A leucine on one of the target's helices meets both helices of the starting binder, close to a target strand that pairs with the binder's own. The target comes from the Colletotrichum peroxide stress-activated histidine kinase mak3, and the binder is a 64-residue miniprotein. Every structure here is a prediction, and every binding outcome is computed from those modelled interfaces, not measured.

Target: MTRIKPAPVKILVANDNRVNRMLLAKYLKQLGHDYEFVTNGKEAFEAYQNNPETYQWILMKTSMPVIGGMESTRLIREFEHERNLEQCGIIWLVASMLSVRQDLVREYAVTAIMQWPVKMNNFARMLKEAGVPTALPEPALS

Starting binder: MKTEEEVERELQAVKDSGLPEEEINRRVAEILEAEWRARGGGRKRFIAMMEEDGDINILMIPIQ

Co-folded model of the target and the binder:
Amino acid sequence: MTRIKPAPVKILVANDNRVNRMLLAKYLKQLGHDYEFVTNGKEAFEAYQNNPETYQWILMKTSMPVIGGMESTRLIREFEHERNLEQCGIIWLVASMLSVRQDLVREYAVTAIMQWPVKMNNFARMLKEAGVPTALPEPALS
Amino acid sequence: MKTEEEVERELQAVKDSGLPEEEINRRVAEILEAEWRARGGGRKRFIAMMEEDGDINILMIPIQ
Repeated sequence: MTRIKPAPVKILVANDNRVNRMLLAKYLKQLGHDYEFVTNGKEAFEAYQNNPETYQWILMKTSMPVIGGMESTRLIREFEHERNLEQCGIIWLVASMLSVRQDLVREYAVTAIMQWPVKMNNFARMLKEAGVPTALPEPALS
Repeated sequence: MKTEEEVERELQAVKDSGLPEEEINRRVAEILEAEWRARGGGRKRFIAMMEEDGDINILMIPIQ
């Protein structure tokens, strides 16, 4: 099997707040990331389920109606286990670090937790610290 | 285990300390790491990053 240069990483963003989606779109565009938005946890799981190879990174707001980000993460991890897939990176966006269910962070293999909101420069630094690849024009494979 | 209000008071004391930004960030991360450990969360890595307006942003990365 011949190794192929990966396409740019496409980030799936689950956020039910229109203003925050507009802000996140601006941030991700300025960083050169491809992205797709969904507005609740059910849509996030379905989008990932349909295209797991495309969505290697998910920015998941935890507090969303109907199905929140924590339950969506559980469903994604169950799907990955059932399909024998490598786990995607999942970054939770939370309003307060002290309100996070700490047991679920390990149980659901959460990649990182970002306290929202943040400004552009720290958003970029946080993605890098969490391990999101740089989405600049096709650098050499690592 | 500390209340959220007690933790906020400790964080504010660090912010008001007059220490360099880098040291404030380090101490904020240490306070949060200790509190998460006290609440049964295990070891985590907290990274604090001060904004230009003085707000401190928080990232947490679980230790594998």

That leucine is Leu98. Nearby, binder Ile58 and Met60 form backbone hydrogen bonds with target Gln115 and Ile113, while the binder's first strand lies along the target helix bearing Asn122 and Glu129. Each mutant is made from the baseline, the best design so far, and compared with it.

I47P/N57L alters both binder strands, where Ile47 rests against target Glu129 and Asn57 touches target Val118 and hydrogen-bonds to Asn122. The result is a large predicted loss, and the pair is dropped. The mutant cannot be placed reliably on the target. Proline lacks the backbone NH that strands use for pairing, and leucine cannot make the side-chain hydrogen bond, so either could be responsible.

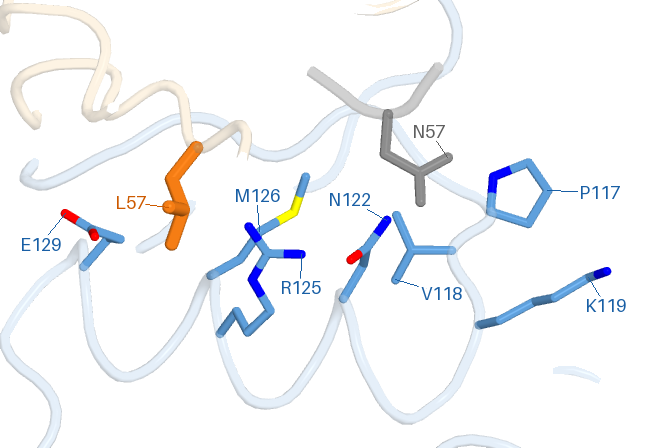
N57L is overlaid on the earlier pose near target Val118 and Asn122, with the old side chain gray, the new one orange and target residues blue. Dashes in these pictures mark polar contacts in a single prediction; the text goes by what most predictions agree on, which may be fewer bonds.

D53Y replaces a binder loop aspartate that forms a salt bridge with target Lys119. It is predicted to diminish binding sharply and is discarded. The model finds no trustworthy pose. Losing the charge pair is a plausible cause, though a bulky ring may also disturb the loop.

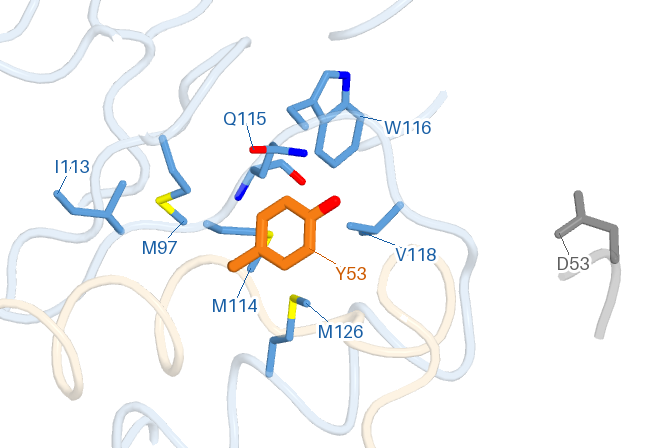
D53Y is overlaid on the earlier pose, with target Met114, Gln115, Trp116 and Val118 drawn.

In the binder's first helix, V7Y changes a valine that sits against target Leu98. The substitution is expected to reduce affinity, so valine stays. Tyr7 makes no consistent target contact, and binder Glu8 now touches Leu98. The ring is probably too large for the valine's space.

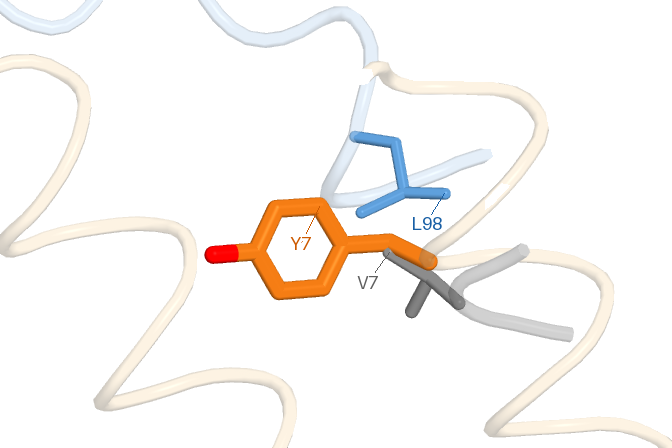
V7Y is shown with target Leu98.

E51D shortens a glutamate in the binder's first strand that touches target Lys119 and Asn122 and hydrogen-bonds to the Lys119 backbone. This is predicted to boost binding, and the mutant becomes the baseline. Asp51 trades the backbone bond for a salt bridge with Lys119, suggesting that the shorter side chain places its charge better.

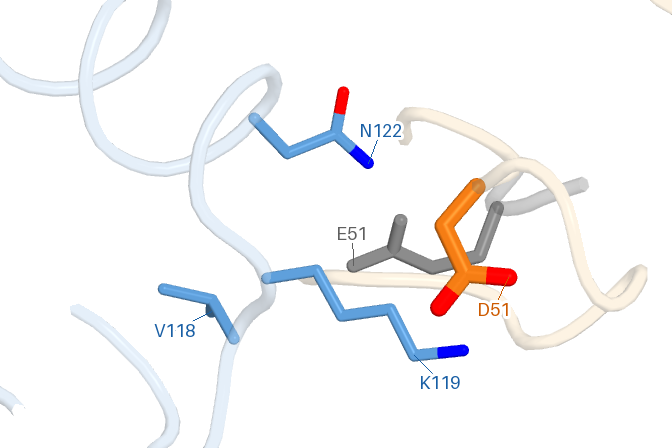
E51D is shown with target Val118, Lys119 and Asn122.

E4L puts a hydrophobic residue in the binder's first helix, where Glu4 leans on target Leu98. Predicted binding is about the same, and the baseline stands. Leu4 keeps the contact, so extra hydrophobicity seems to add little here.

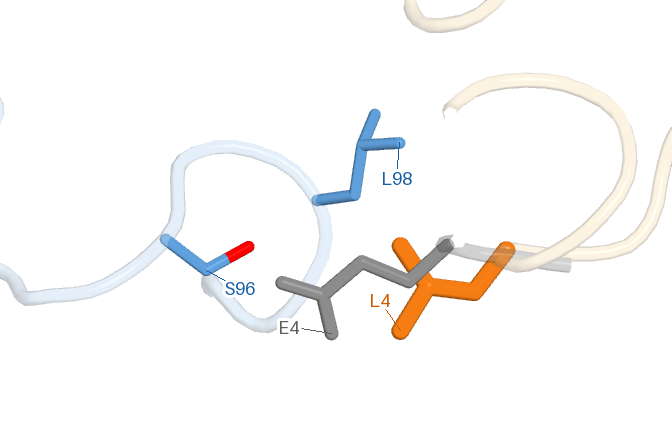
E4L is shown with target Ser96 and Leu98.

In the binder's second helix, W36F replaces a tryptophan that lies against target Val100 and Gln102, with a backbone hydrogen bond to the latter. A predicted gain follows, and Phe36 joins the baseline. It contacts target Met97, Leu98 and Gln102, so the smaller ring may fit this largely hydrophobic patch better. Binder Lys44 now reaches Gln102, while binder Gly41 loses its hydrogen bond there and Asp51 loses its salt bridge.

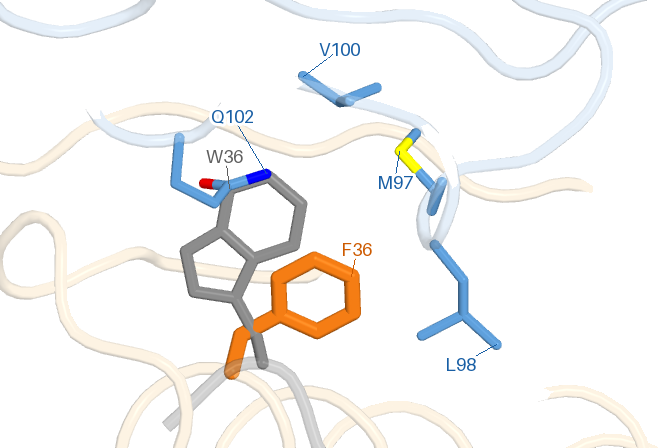
W36F is shown with target Met97, Leu98, Val100 and Gln102.

R39E reverses a charge on the same helix, where Arg39 only grazes target Leu98. The mutant is expected to reduce affinity and is set aside. Glu39 contacts target Gln102, and the binder's second strand picks up contacts too, so the modelled contacts do not explain the loss.

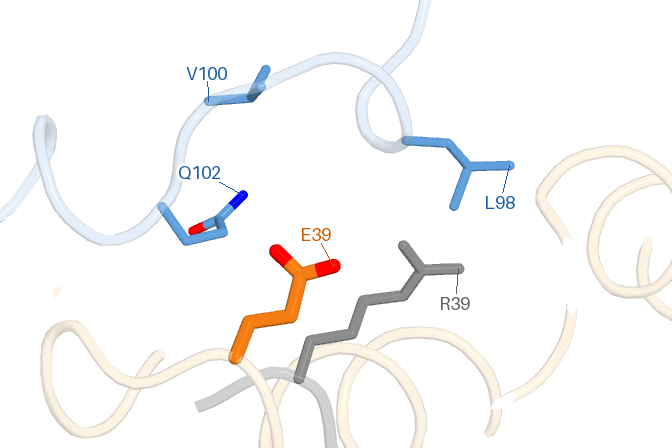
R39E is shown with target Leu98, Val100 and Gln102.

N57D adds a charge in the binder's second strand, where Asn57 meets target Val118 and hydrogen-bonds to Asn122. Expected affinity holds steady, and asparagine is retained. Asp57 preserves those interactions, as its similar shape would suggest. Binder Asp51 regains its salt bridge without evident benefit.

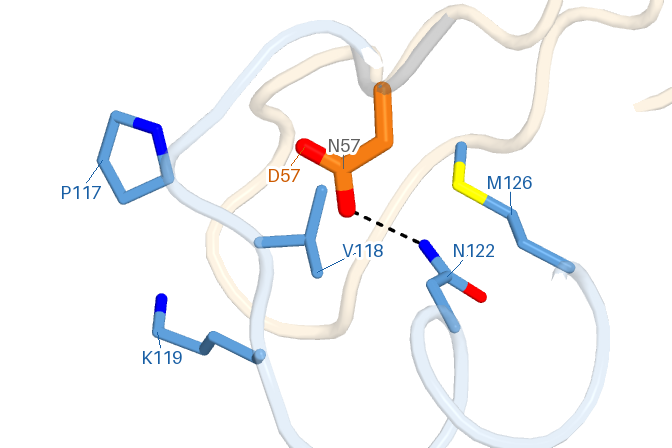
N57D is shown with target Val118, Lys119 and Asn122.

D51N/I61F neutralizes the binder aspartate beside target Lys119 and enlarges a second-strand isoleucine that touches target Glu129. Together they are predicted to diminish binding, and neither is kept. Asn51 merely brushes Lys119 and Asn122, and Phe61 contacts target Ala112 instead of Glu129. Binder Arg45 loses its salt bridge to Glu129, and binder Phe46 leaves target Met97. Lost charge, added bulk or both could account for the result.

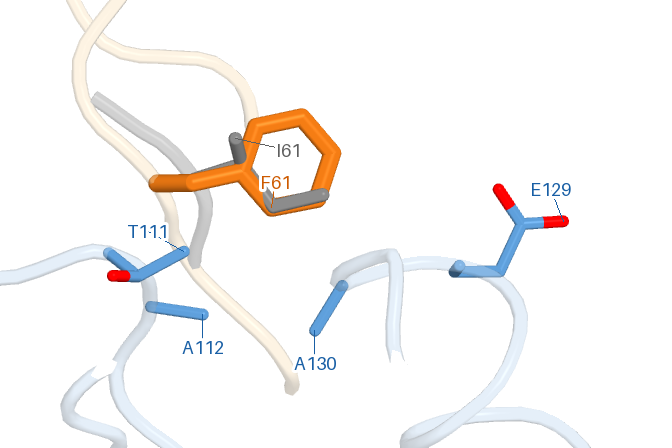
I61F is shown with target Thr111, Ala112, Glu129 and Ala130.

K44R/I58L changes a binder loop lysine hydrogen-bonded to target Gln102 and a strand isoleucine that touches target Met97 and pairs with Gln115. With no appreciable change predicted, the baseline remains. Both conservative replacements keep those interactions. Leu58 adds packing against Gln115, while Arg44 approaches the similarly charged target Arg106.

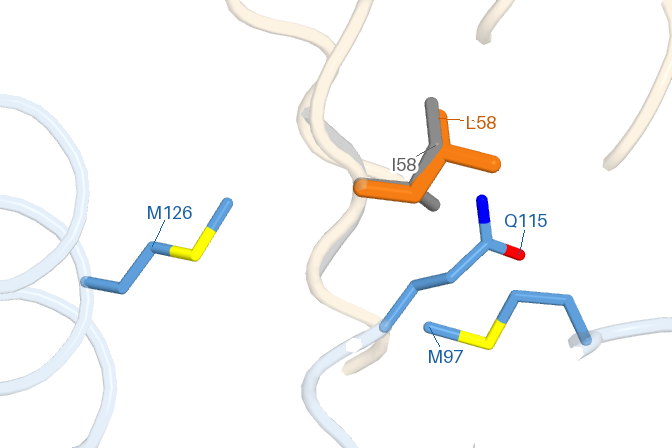
I58L is shown with target Met97, Gln115 and Met126.

E52D trims a binder loop glutamate that rests on target Lys119. The prediction is neutral, and Glu52 stays. Asp52 has no lasting target contact, while binder Arg39 gains a hydrogen bond to the Leu98 backbone. The contact at position 52 appears dispensable.

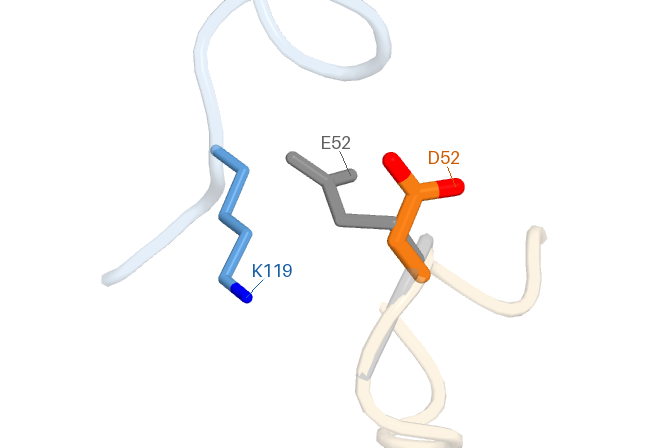
E52D is shown with target Lys119.

E4R reverses the charge of binder Glu4, next to target Leu98. Predicted binding hardly moves, so it is not adopted. Arg4 also touches Leu98, which offers no charge to favor either sign.

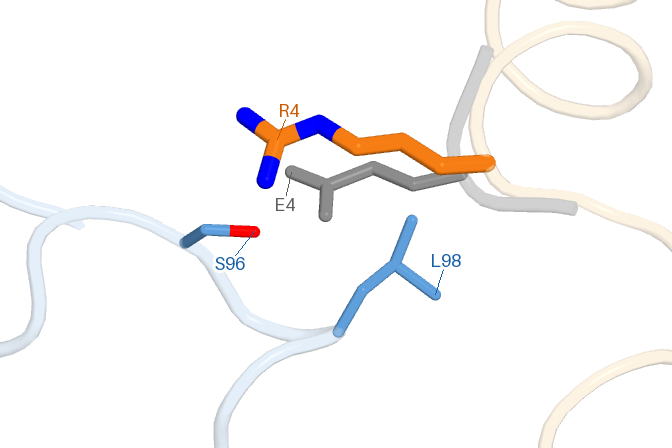
E4R is shown with target Ser96 and Leu98.

E4D shortens that same binder glutamate beside target Leu98. Expected affinity is essentially unchanged, as is the baseline. Asp4 maintains the contact and binder Glu8 joins it. Position 4 seems indifferent to the lengths and charges tried.

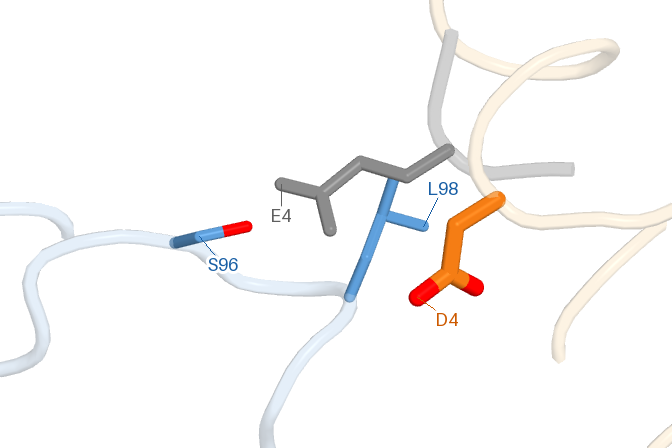
E4D is shown with target Ser96 and Leu98.

E35Y/K44P replaces binder Glu35, a second-helix residue with no regular target contact, and loop residue Lys44, which hydrogen-bonds to target Gln102. The pair is expected to enhance affinity, and both enter the baseline. Tyr35 and binder Glu8 now meet target Leu98, while binder Phe36 exchanges Leu98 for Val100. Pro44 touches Gln102 without the hydrogen bond, and binder Pro62 reaches target Ile113. Better cover for Leu98 or a stiffer loop could explain the gain, but their shares cannot be separated.

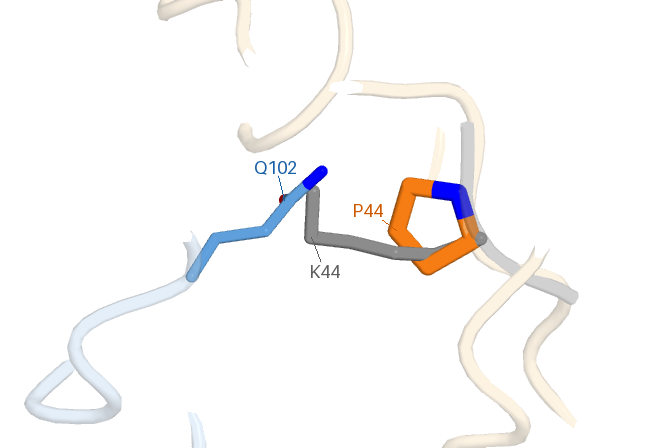
K44P is shown with target Gln102.

Y35F removes the hydroxyl from the binder ring lying on target Leu98. Predicted binding stays level, and tyrosine is kept. Phe35 makes the same contact, which suggests the hydroxyl contributes little.

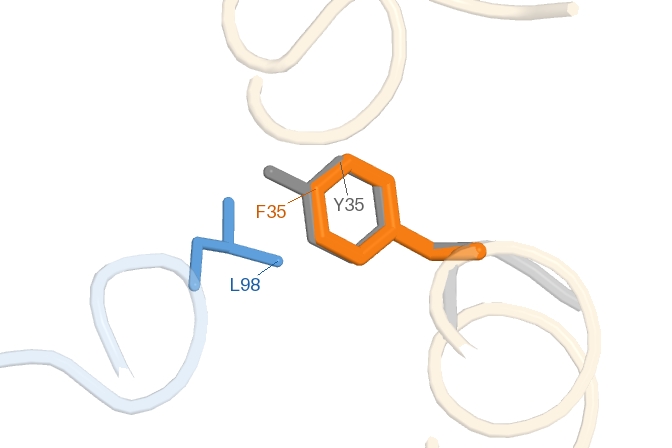
Y35F is shown with target Leu98.

R43G strips the side chain from a binder loop arginine that scarcely reaches target Gln102. Neither gain nor loss is predicted, leaving the baseline in place. Gly43 is similarly peripheral, binder Gly41 loses a backbone hydrogen bond to target Arg106, and binder Met60 gains contact with target Val100. The arginine side chain appears to matter little.

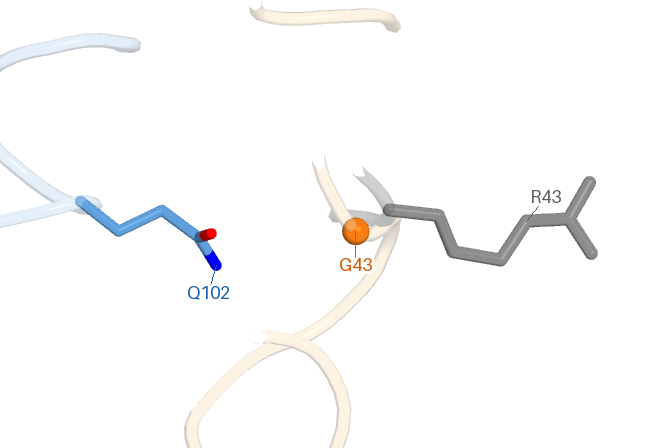
R43G is shown with target Gln102.

The best design overall carries E35Y/W36F/K44P/E51D. Its interface is modelled with confidence, and it shows a large predicted gain over the start.

Final binder: MKTEEEVERELQAVKDSGLPEEEINRRVAEILEAYFRARGGGRPRFIAMMDEDGDINILMIPIQ

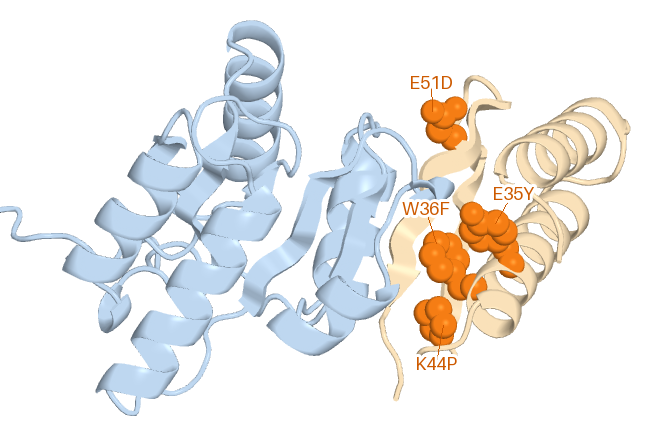
The whole final complex has the target in pale blue, the binder in pale orange and the substituted side chains as orange spheres.

The predictions favor hydrophobic cover for target Met97, Leu98 and Val100, with a compact valine at binder position 7 and phenylalanine over tryptophan at 36. Tyrosine or phenylalanine suits 35, alongside proline at 44. The modelled interface also rests on binder Ile58 and Met60 pairing with the target strand, and on binder Met49 and Leu59 packing against target Met126. Near target Lys119, the predictions favor aspartates at binder positions 51 and 53, and either asparagine or aspartate can hydrogen-bond to target Asn122 from 57. Binder positions 4, 43 and 52 tolerate the changes tried. The predictions argue against tyrosine at 7 or 53, glutamate at 39, and the combinations I47P/N57L and D51N/I61F.